Q: The target is a STAS domain-containing protein from Burkholderiales: MVLQDQELNLRNAVSVSEAGLRAIHAGDDIIDMTALESVDSSAVAVMLAWQRRAQATNRKLRFVGVSSSLFSLISLYGLTDFFHLSASIQAERH

The starting minibinder is: NPFTVKDAIAELKEVMKIVKDNDLTEKEVRKLINGLIKKIEKAIKEEKDPDGIAELKTIKVISESLREIAVDEARKAAAAN

Predicted complex (target, then binder):
């Protein structure tokens, strides 16, 4: 799934979460977060909801295009090892 | 003293370190994380600012999600033995 939103925050977290859950249910195992420019703690909650759904169906999620600001937020919660994070969309284009 | 958003984040980080660094059973994981969730629930009841309530609810959802992930890992470890 390619996330189209530029923001992920308290105001849209439910809507964004539901879209990703549907994509994971349909068999997607890659979440492209390159478009995100602004995040808060809701982003971590949404990523965890997606991770739980994938884990429940024995799927391994990869989060690509994770910005330095989102990575810093994940690190604030001590969760960098809980997600499969790929830093560069450039790696996918090769 | 009130249990703040900052306190909740700090305790969640500590709890998840304990879970990561120890081979906790499902029961132990639930006890540890549910203890934090109860503190957050109390803080939500005492918070008057709608934005503060929303932030605390977000941390509660994060804690619940981490609880279930950690429980699943504990179950897998138990099944492997």
């Amino acid at each position: 799934m390619v996330l189209q939103d530029q923001e992920l925050n308290l105001r849209n977290a439910v809507s964004v979460s539901e879209a990703g859950l549907r994509a994971i249910h349909a068999g997607d195992d890659i979440i492209d977060m390159t478009a995100l420019e602004s995040v808060d703690s809701s982003a971590v909650a949404v990523m965890l909801a997606w991770q739980r759904r994938a884990q429940a169906t024995n799927r391994k999620l990869r989060f690509v295009g994770v910005s330095s600001s989102l990575f810093s937020l994940i690190s604030l919660y001590g969760l960098t090892d809980f997600f499969h994070l790929s830093a560069s969309i450039q790696a996918e284009r090769h | 003293n009130p249990f703040t958003v900052k306190d909740a984040i700090a305790e969640l980080k500590e709890v998840m370190k304990i879970v990561k660094d120890n081979d906790l059973t499902e029961k132990e994981v639930r006890k540890l994380i549910n203890g934090l969730i109860k503190k957050i629930e109390k803080a939500i009841k005492e918070e008057k600012d709608p934005d503060g309530i929303a932030e605390l609810k977000t941390i509660k959802v994060i804690s619940e999600s981490l609880r279930e992930i950690a429980v699943d890992e504990a179950r897998k470890a138990a099944a492997a033995n």

A: All structures and binding effects here are computed, not measured, and may be mistaken.

Q: Leu66, in binder helix 3, rests against target Leu48, Leu79 and Phe82. Would you expect Leu66Phe to loosen the binder's hold?

A: Yes, the predicted hold loosens, so the start remains the working design. No reliable pose emerges; the ring may be too bulky for this hydrophobic patch.

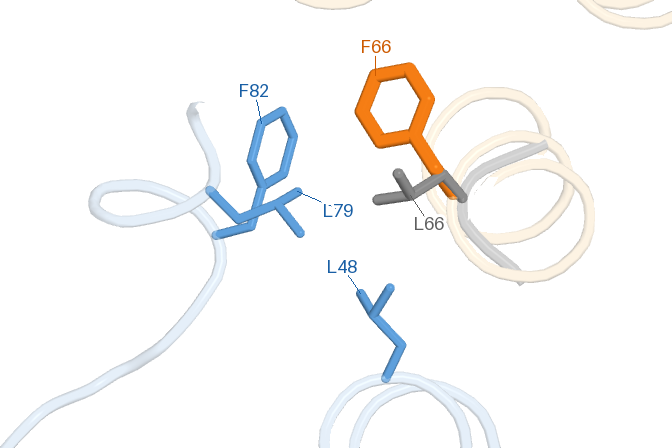
Leu66Phe, with the old side chain gray, the new one orange, and target Leu48, Leu79 and Phe82 blue. In every panel, a dashed line is a polar contact in that particular model; the text follows the consensus of the predictions, so the two can differ.

Q: Binder Ile62, also in helix 3, contacts target Ser41, Val44, Ala45, Leu48 and Tyr77. Does Ile62Val disrupt association?

A: Yes, modelled association suffers, and isoleucine stays. The binder's placement becomes uncertain, perhaps because valine underfills this pocket.

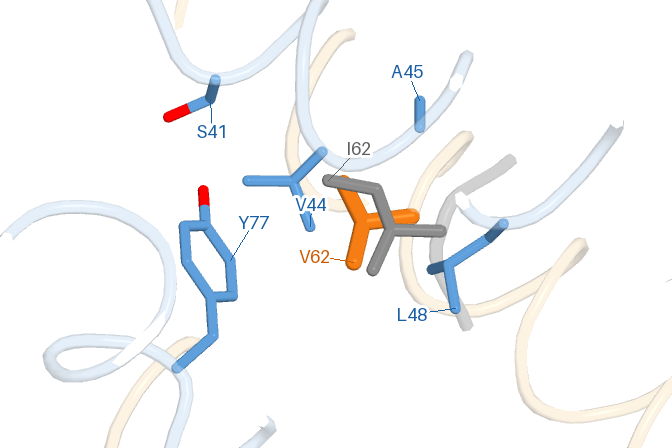
Ile62Val among target Ser41, Val44, Ala45, Leu48 and Tyr77.

Q: A turn away, binder Thr58 touches target Ser41. What's the verdict on Thr58Ser?

A: Neutral: predicted binding is about the same, so threonine stays. Serine hydrogen-bonds to Ser41, suggesting that either small hydroxyl side chain suits this polar spot.

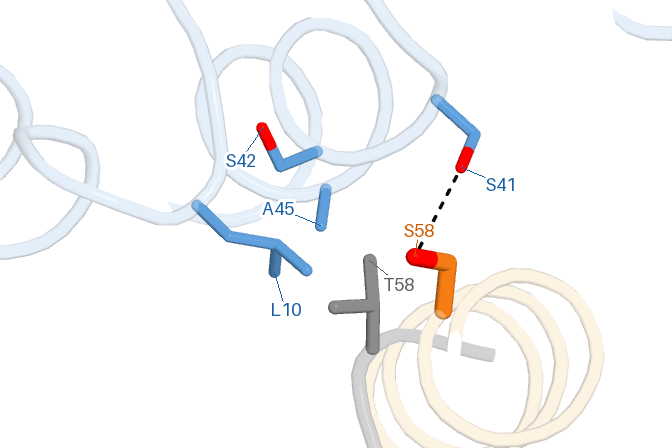
Thr58Ser near target Ser41 and Ser42.

Q: Binder Glu68, in helix 3, lies against target Arg52. Would Glu68Tyr loosen the hold?

A: No, the computed hold hardly changes, and glutamate is retained. Tyrosine also lies against Arg52, apparently an even trade.

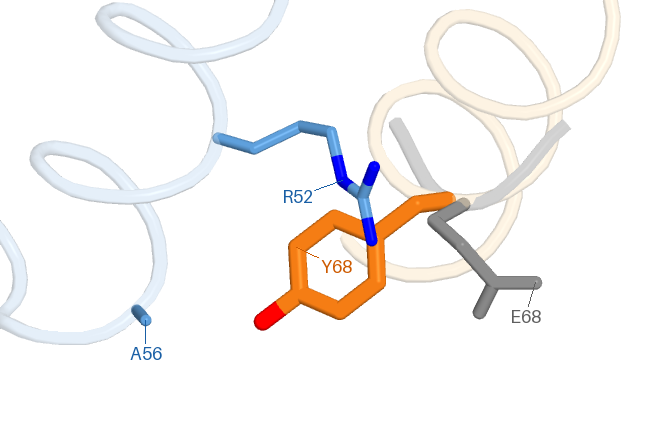
Glu68Tyr beside target Arg52 and Ala56.

Q: Met16, in binder helix 1, only grazes target Phe82. Does Met16Ala disrupt association?

A: No, predicted association is strongly promoted, and this becomes the working design. Binder Ala16 and Val19 now meet Phe82, while binder Lys20 trades its salt bridge with target Asp81 for packing and a backbone hydrogen bond. Removing bulk probably lets helix 1 settle better, although helix 3 loses some contacts.

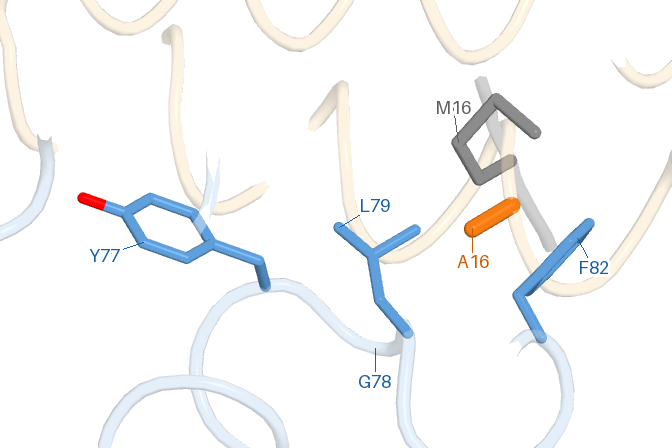
Met16Ala facing target Tyr77, Gly78, Leu79 and Phe82.

Q: Binder Glu73, in helix 3, hydrogen-bonds to target Gln55. What's the verdict on Glu73Ala?

A: Neutral, with similar predicted binding, so it isn't adopted. Alanine scarcely reaches Gln55, which suggests that bond adds little.

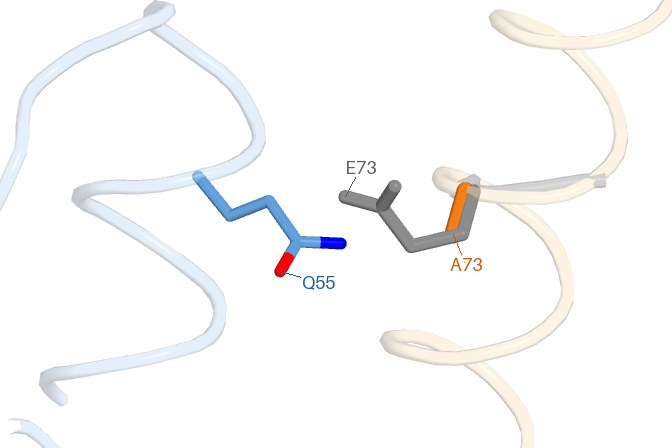
Glu73Ala beside target Gln55.

Q: Binder Lys13, in helix 1, touches target Tyr77 and Gly78. Binder Glu68 and Ile69 meet target Arg52, with Ile69 also reaching Gln51 and Gln55. Would Lys13Ser, Glu68Tyr and Ile69His together loosen the hold?

A: Yes, the modelled hold loosens greatly, and the variant is dropped. There is no dependable pose. Glu68Tyr alone is tolerated in the starting design, so lost packing at 13 or 69 seems the likelier cause.

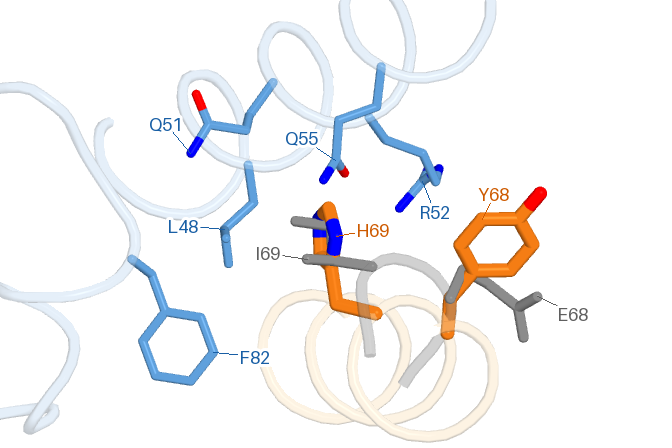
Ile69His and Glu68Tyr near target Gln51, Arg52 and Gln55.

Q: Binder Ile9, in helix 1, sits against target Leu76 and Tyr77. Does Ile9Thr disrupt association?

A: No, computed association improves, and Thr9 joins the working design. It keeps both contacts, and binder Ile59 now reaches Tyr77. The smaller side chain may let the helices fit better around that ring.

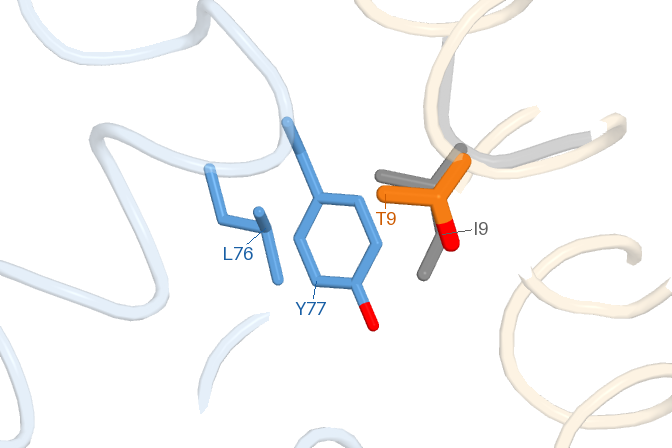
Ile9Thr against target Leu76 and Tyr77.

Q: Binder Lys13 touches target Tyr77 and Gly78, and binder Val19 touches target Phe82. Glu55, in binder helix 3, hydrogen-bonds to target Ser41 and Tyr77. What's the verdict on Lys13Leu, Val19Arg and Glu55Ile?

A: Unfavourable, with far weaker predicted binding; none is kept. The pose shifts: Leu13 meets target Leu76 and Tyr77, Arg19 bonds to target Gly78's backbone, and Ile55 meets target Leu10. Losing Glu55's hydrogen bonds or adding charge near Phe82 could be responsible.

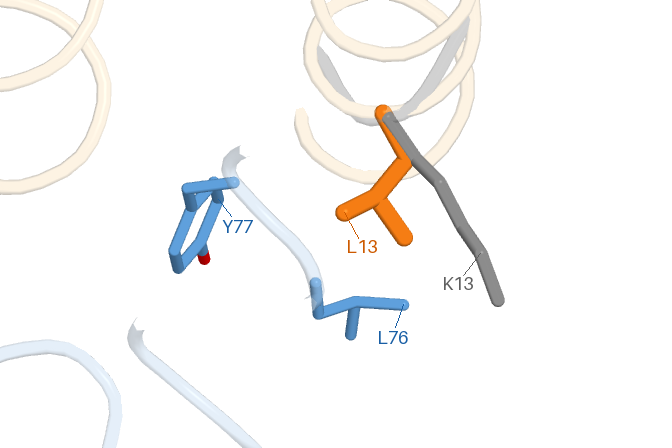
Lys13Leu by target Leu76 and Tyr77, with the old binder overlaid on the new pose.

Q: Back at binder Glu73, which bonds to target Gln55, would Glu73Pro loosen the hold?

A: Yes, it is predicted to loosen, so glutamate stays. Proline makes no steady contact, and binder Asp72 and Lys76 lose their hydrogen bonds to the target. Since alanine is tolerated, proline probably distorts the helix.

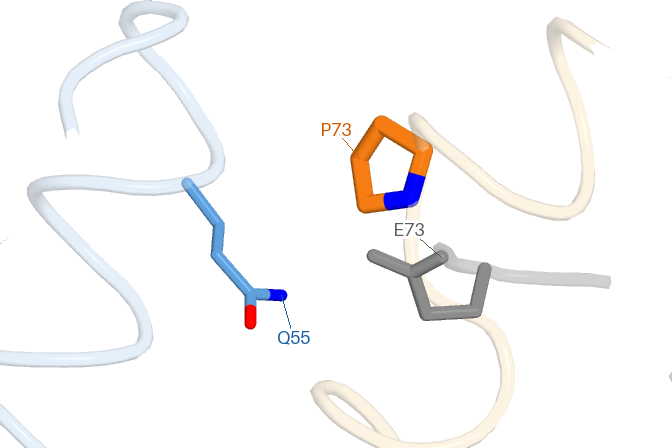
Glu73Pro beside target Gln55.

Q: Binder Ala16 now lightly brushes target Tyr77, Gly78, Leu79 and Phe82. Binder Val19 contacts Phe82 too, and Asp72, in binder helix 3, bonds to target Gln55. Do Ala16Glu, Val19Trp and Asp72Leu disrupt association?

A: Yes, modelled association is severely disrupted, and they are discarded. Glu16 makes only glancing contact, Trp19 stays on Phe82, and Leu72 meets target Ala56. A carboxylate beside a hydrophobic patch may be costly, but no mutation is isolated here.

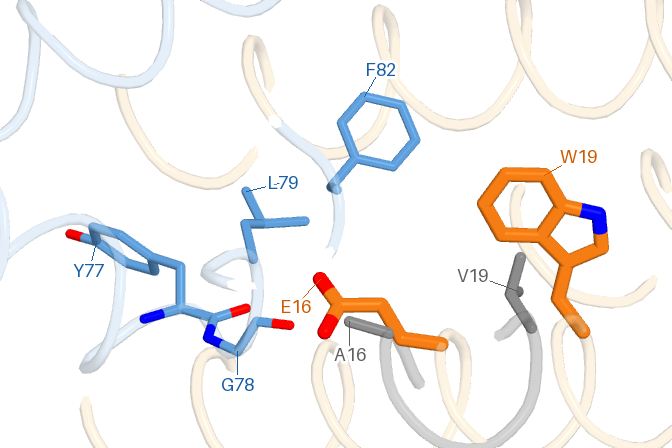
Ala16Glu and Val19Trp facing target Tyr77, Gly78, Leu79 and Phe82.

Q: Binder Ile62 fills the target pocket of Val44, Ala45, Leu48 and Tyr77. Binder Leu66 covers target Leu79 and Phe82, which binder Ala16 skims. What's the verdict on Ala16Gly, Ile62Ala and Leu66Met?

A: Unfavourable: expected binding is much weaker, so the working design stands. Ala62 keeps only Ala45, Met66 keeps only Phe82, and Gly16 hardly reaches the target. The hydrophobic centre is probably left underfilled.

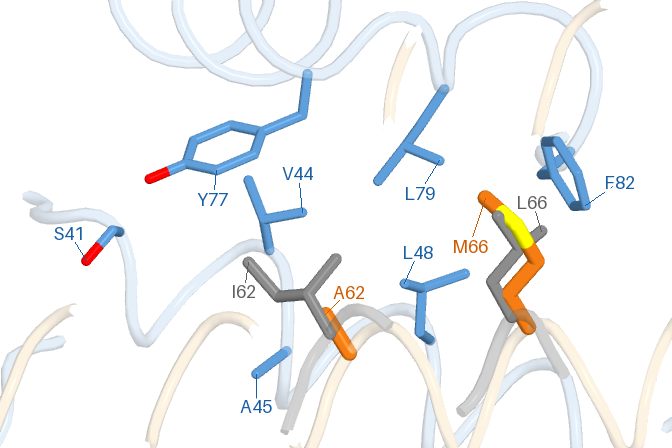
Ile62Ala and Leu66Met near target Ala45, Leu48, Tyr77, Leu79 and Phe82.

Q: Binder Val19, Glu68 and Asp72 contact target Phe82, Arg52 and Gln55, respectively. Would Val19Trp, Glu68Asp and Asp72Asn loosen the hold?

A: Yes, the predicted hold is far looser, and none carries forward. Asp68 forms a salt bridge with Arg52, but Asn72 lacks the Gln55 bond. Trp19 touches Phe82 while binder Lys20 loses it. Both Trp19 variants fare badly, hinting at crowding, though each has other mutations.

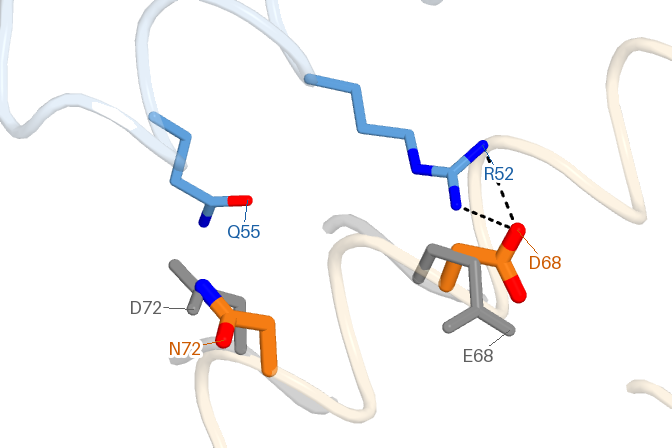
Glu68Asp and Asp72Asn beside target Arg52 and Gln55.

Q: Binder Thr58 now rests on target Ser41 and Ser42. Does Thr58Glu disrupt association?

A: Yes, computed association weakens, so threonine remains. Glutamate bonds to Ser41's backbone but lies near target Asp40, and the like charges probably repel.

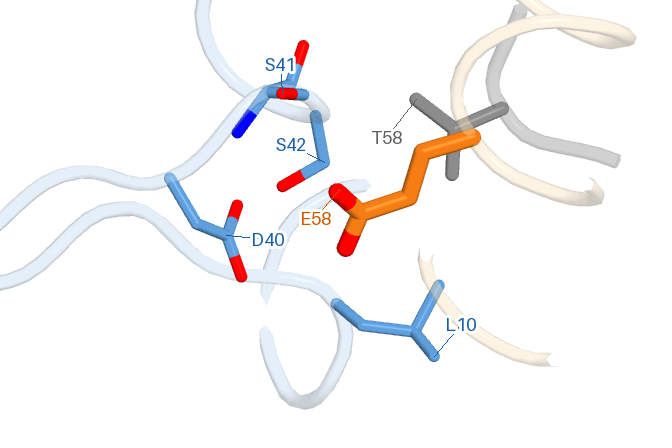
Thr58Glu near target Asp40, Ser41 and Ser42.

Q: Binder Ala16 skims the target's Phe82 patch, binder Ile59 touches target Tyr77, and binder Ile69 meets target Gln51, Arg52 and Gln55. What's the verdict on Ala16Gln, Ile59Met and Ile69Thr?

A: Unfavourable, with far weaker predicted binding; all are set aside. Without a trustworthy pose, contacts can't explain it. Renewed bulk at 16 and reduced packing at 69 are both plausible.

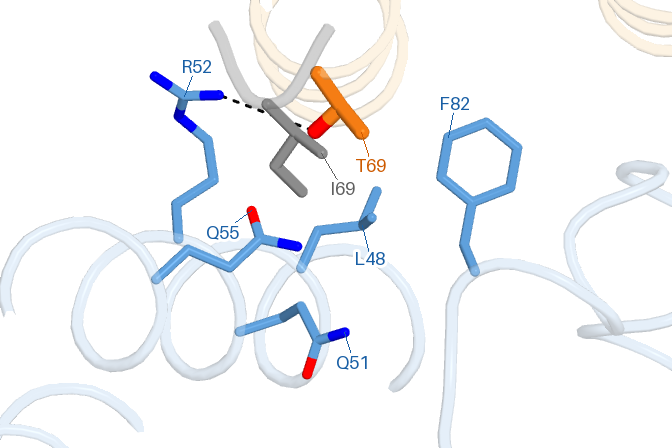
Ile69Thr near target Leu48, Gln51, Arg52 and Gln55.

Q: Ala43, in binder helix 2, has no stable target contact. In binder helix 3, Ser65 touches target Leu48 and Glu73 bonds to target Gln55. Would Ala43Gly, Ser65Gly and Glu73Thr loosen the hold?

A: No, the modelled hold tightens, and all three enter the working design. Thr73 keeps the Gln55 bond. Gly65 only brushes Leu48, but binder Ile69 now packs there, and binder Glu68 gains a salt bridge with target Arg52. Helix 3 may seat better, though no single mutation can take the credit.

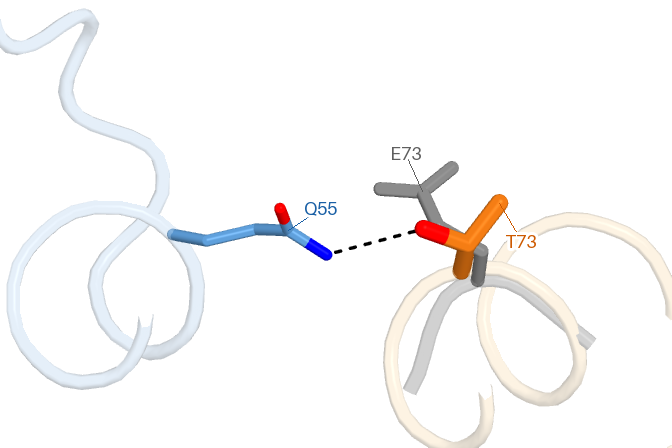
Glu73Thr beside target Gln55.

Q: Binder Asp72 touches and hydrogen-bonds to target Gln55. Does Asp72Met disrupt association?

A: No, predicted association is essentially unaffected, and aspartate stays. Methionine lies across target Arg52, Gln55 and Ala56, while binder Lys76 loses its bonds to target Gln55 and Asn58. The gains and losses seem to cancel.

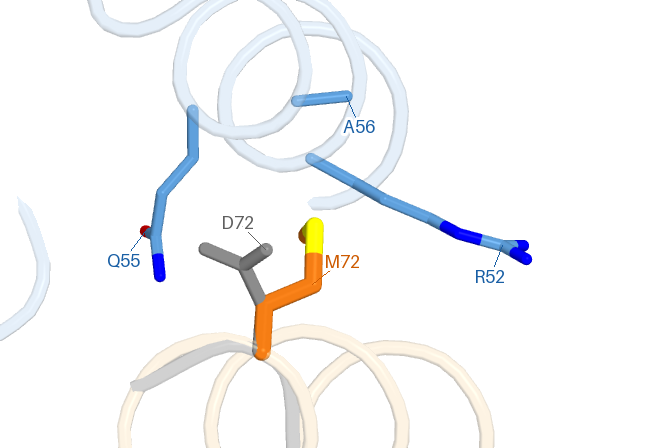
Asp72Met against target Arg52, Gln55 and Ala56.

Q: Binder Leu66 sits on target Leu79 and Phe82. What's the verdict on Leu66Lys?

A: Unfavourable: computed binding is much weaker, so leucine stays. Lysine bonds to target Gly78's backbone instead, and binder Val19 loses Phe82. One hydrogen bond probably can't repay putting a charge on this hydrophobic surface.

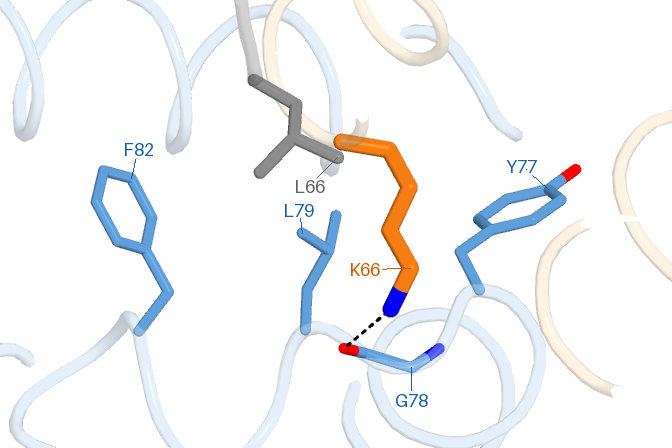
Leu66Lys near target Tyr77, Gly78, Leu79 and Phe82.

Q: Which design comes out best overall?

A: The one carrying Ile9Thr, Met16Ala, Ala43Gly, Ser65Gly and Glu73Thr, with a confidently modelled interface and far better predicted binding than the start: NPFTVKDATAELKEVAKIVKDNDLTEKEVRKLINGLIKKIEKGIKEEKDPDGIAELKTIKVISEGLREIAVDTARKAAAAN

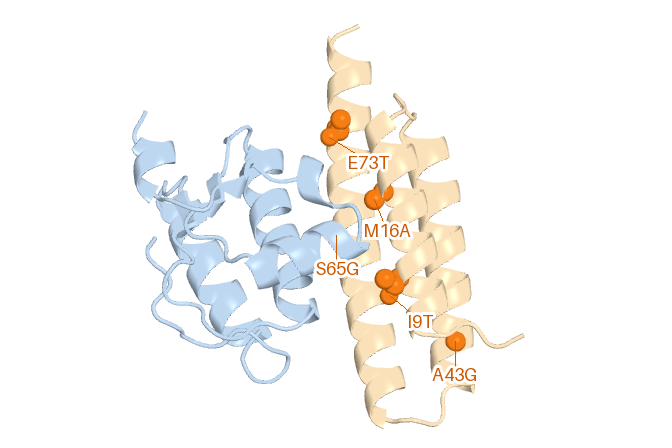
The final complex, with the target pale blue, the binder pale orange and the mutated side chains as orange spheres.

Q: What does this target want from a binder?

A: The predictions favour a closely fitted aliphatic centre: binder Ile62 against target Val44, Ala45, Leu48 and Tyr77, binder Leu66 on target Leu79 and Phe82, and binder Ile69 across target Leu48, Gln51 and Arg52. In binder helix 1 they favour modest side chains, especially alanine at 16, along with threonine at 9, while Val19 covers target Phe82.

Around that centre, the best model keeps binder Glu55 and a small hydroxyl residue at 58 near target Ser41, and pairs binder Lys20 and Glu68 with target Asp81 and Arg52. Binder positions 68, 72 and 73 tolerate some change.

The predictions disfavour shrinking binder position 62, a ring or charge at 66, an acid at 58, proline at 73, and probably bulk at 16 or 19.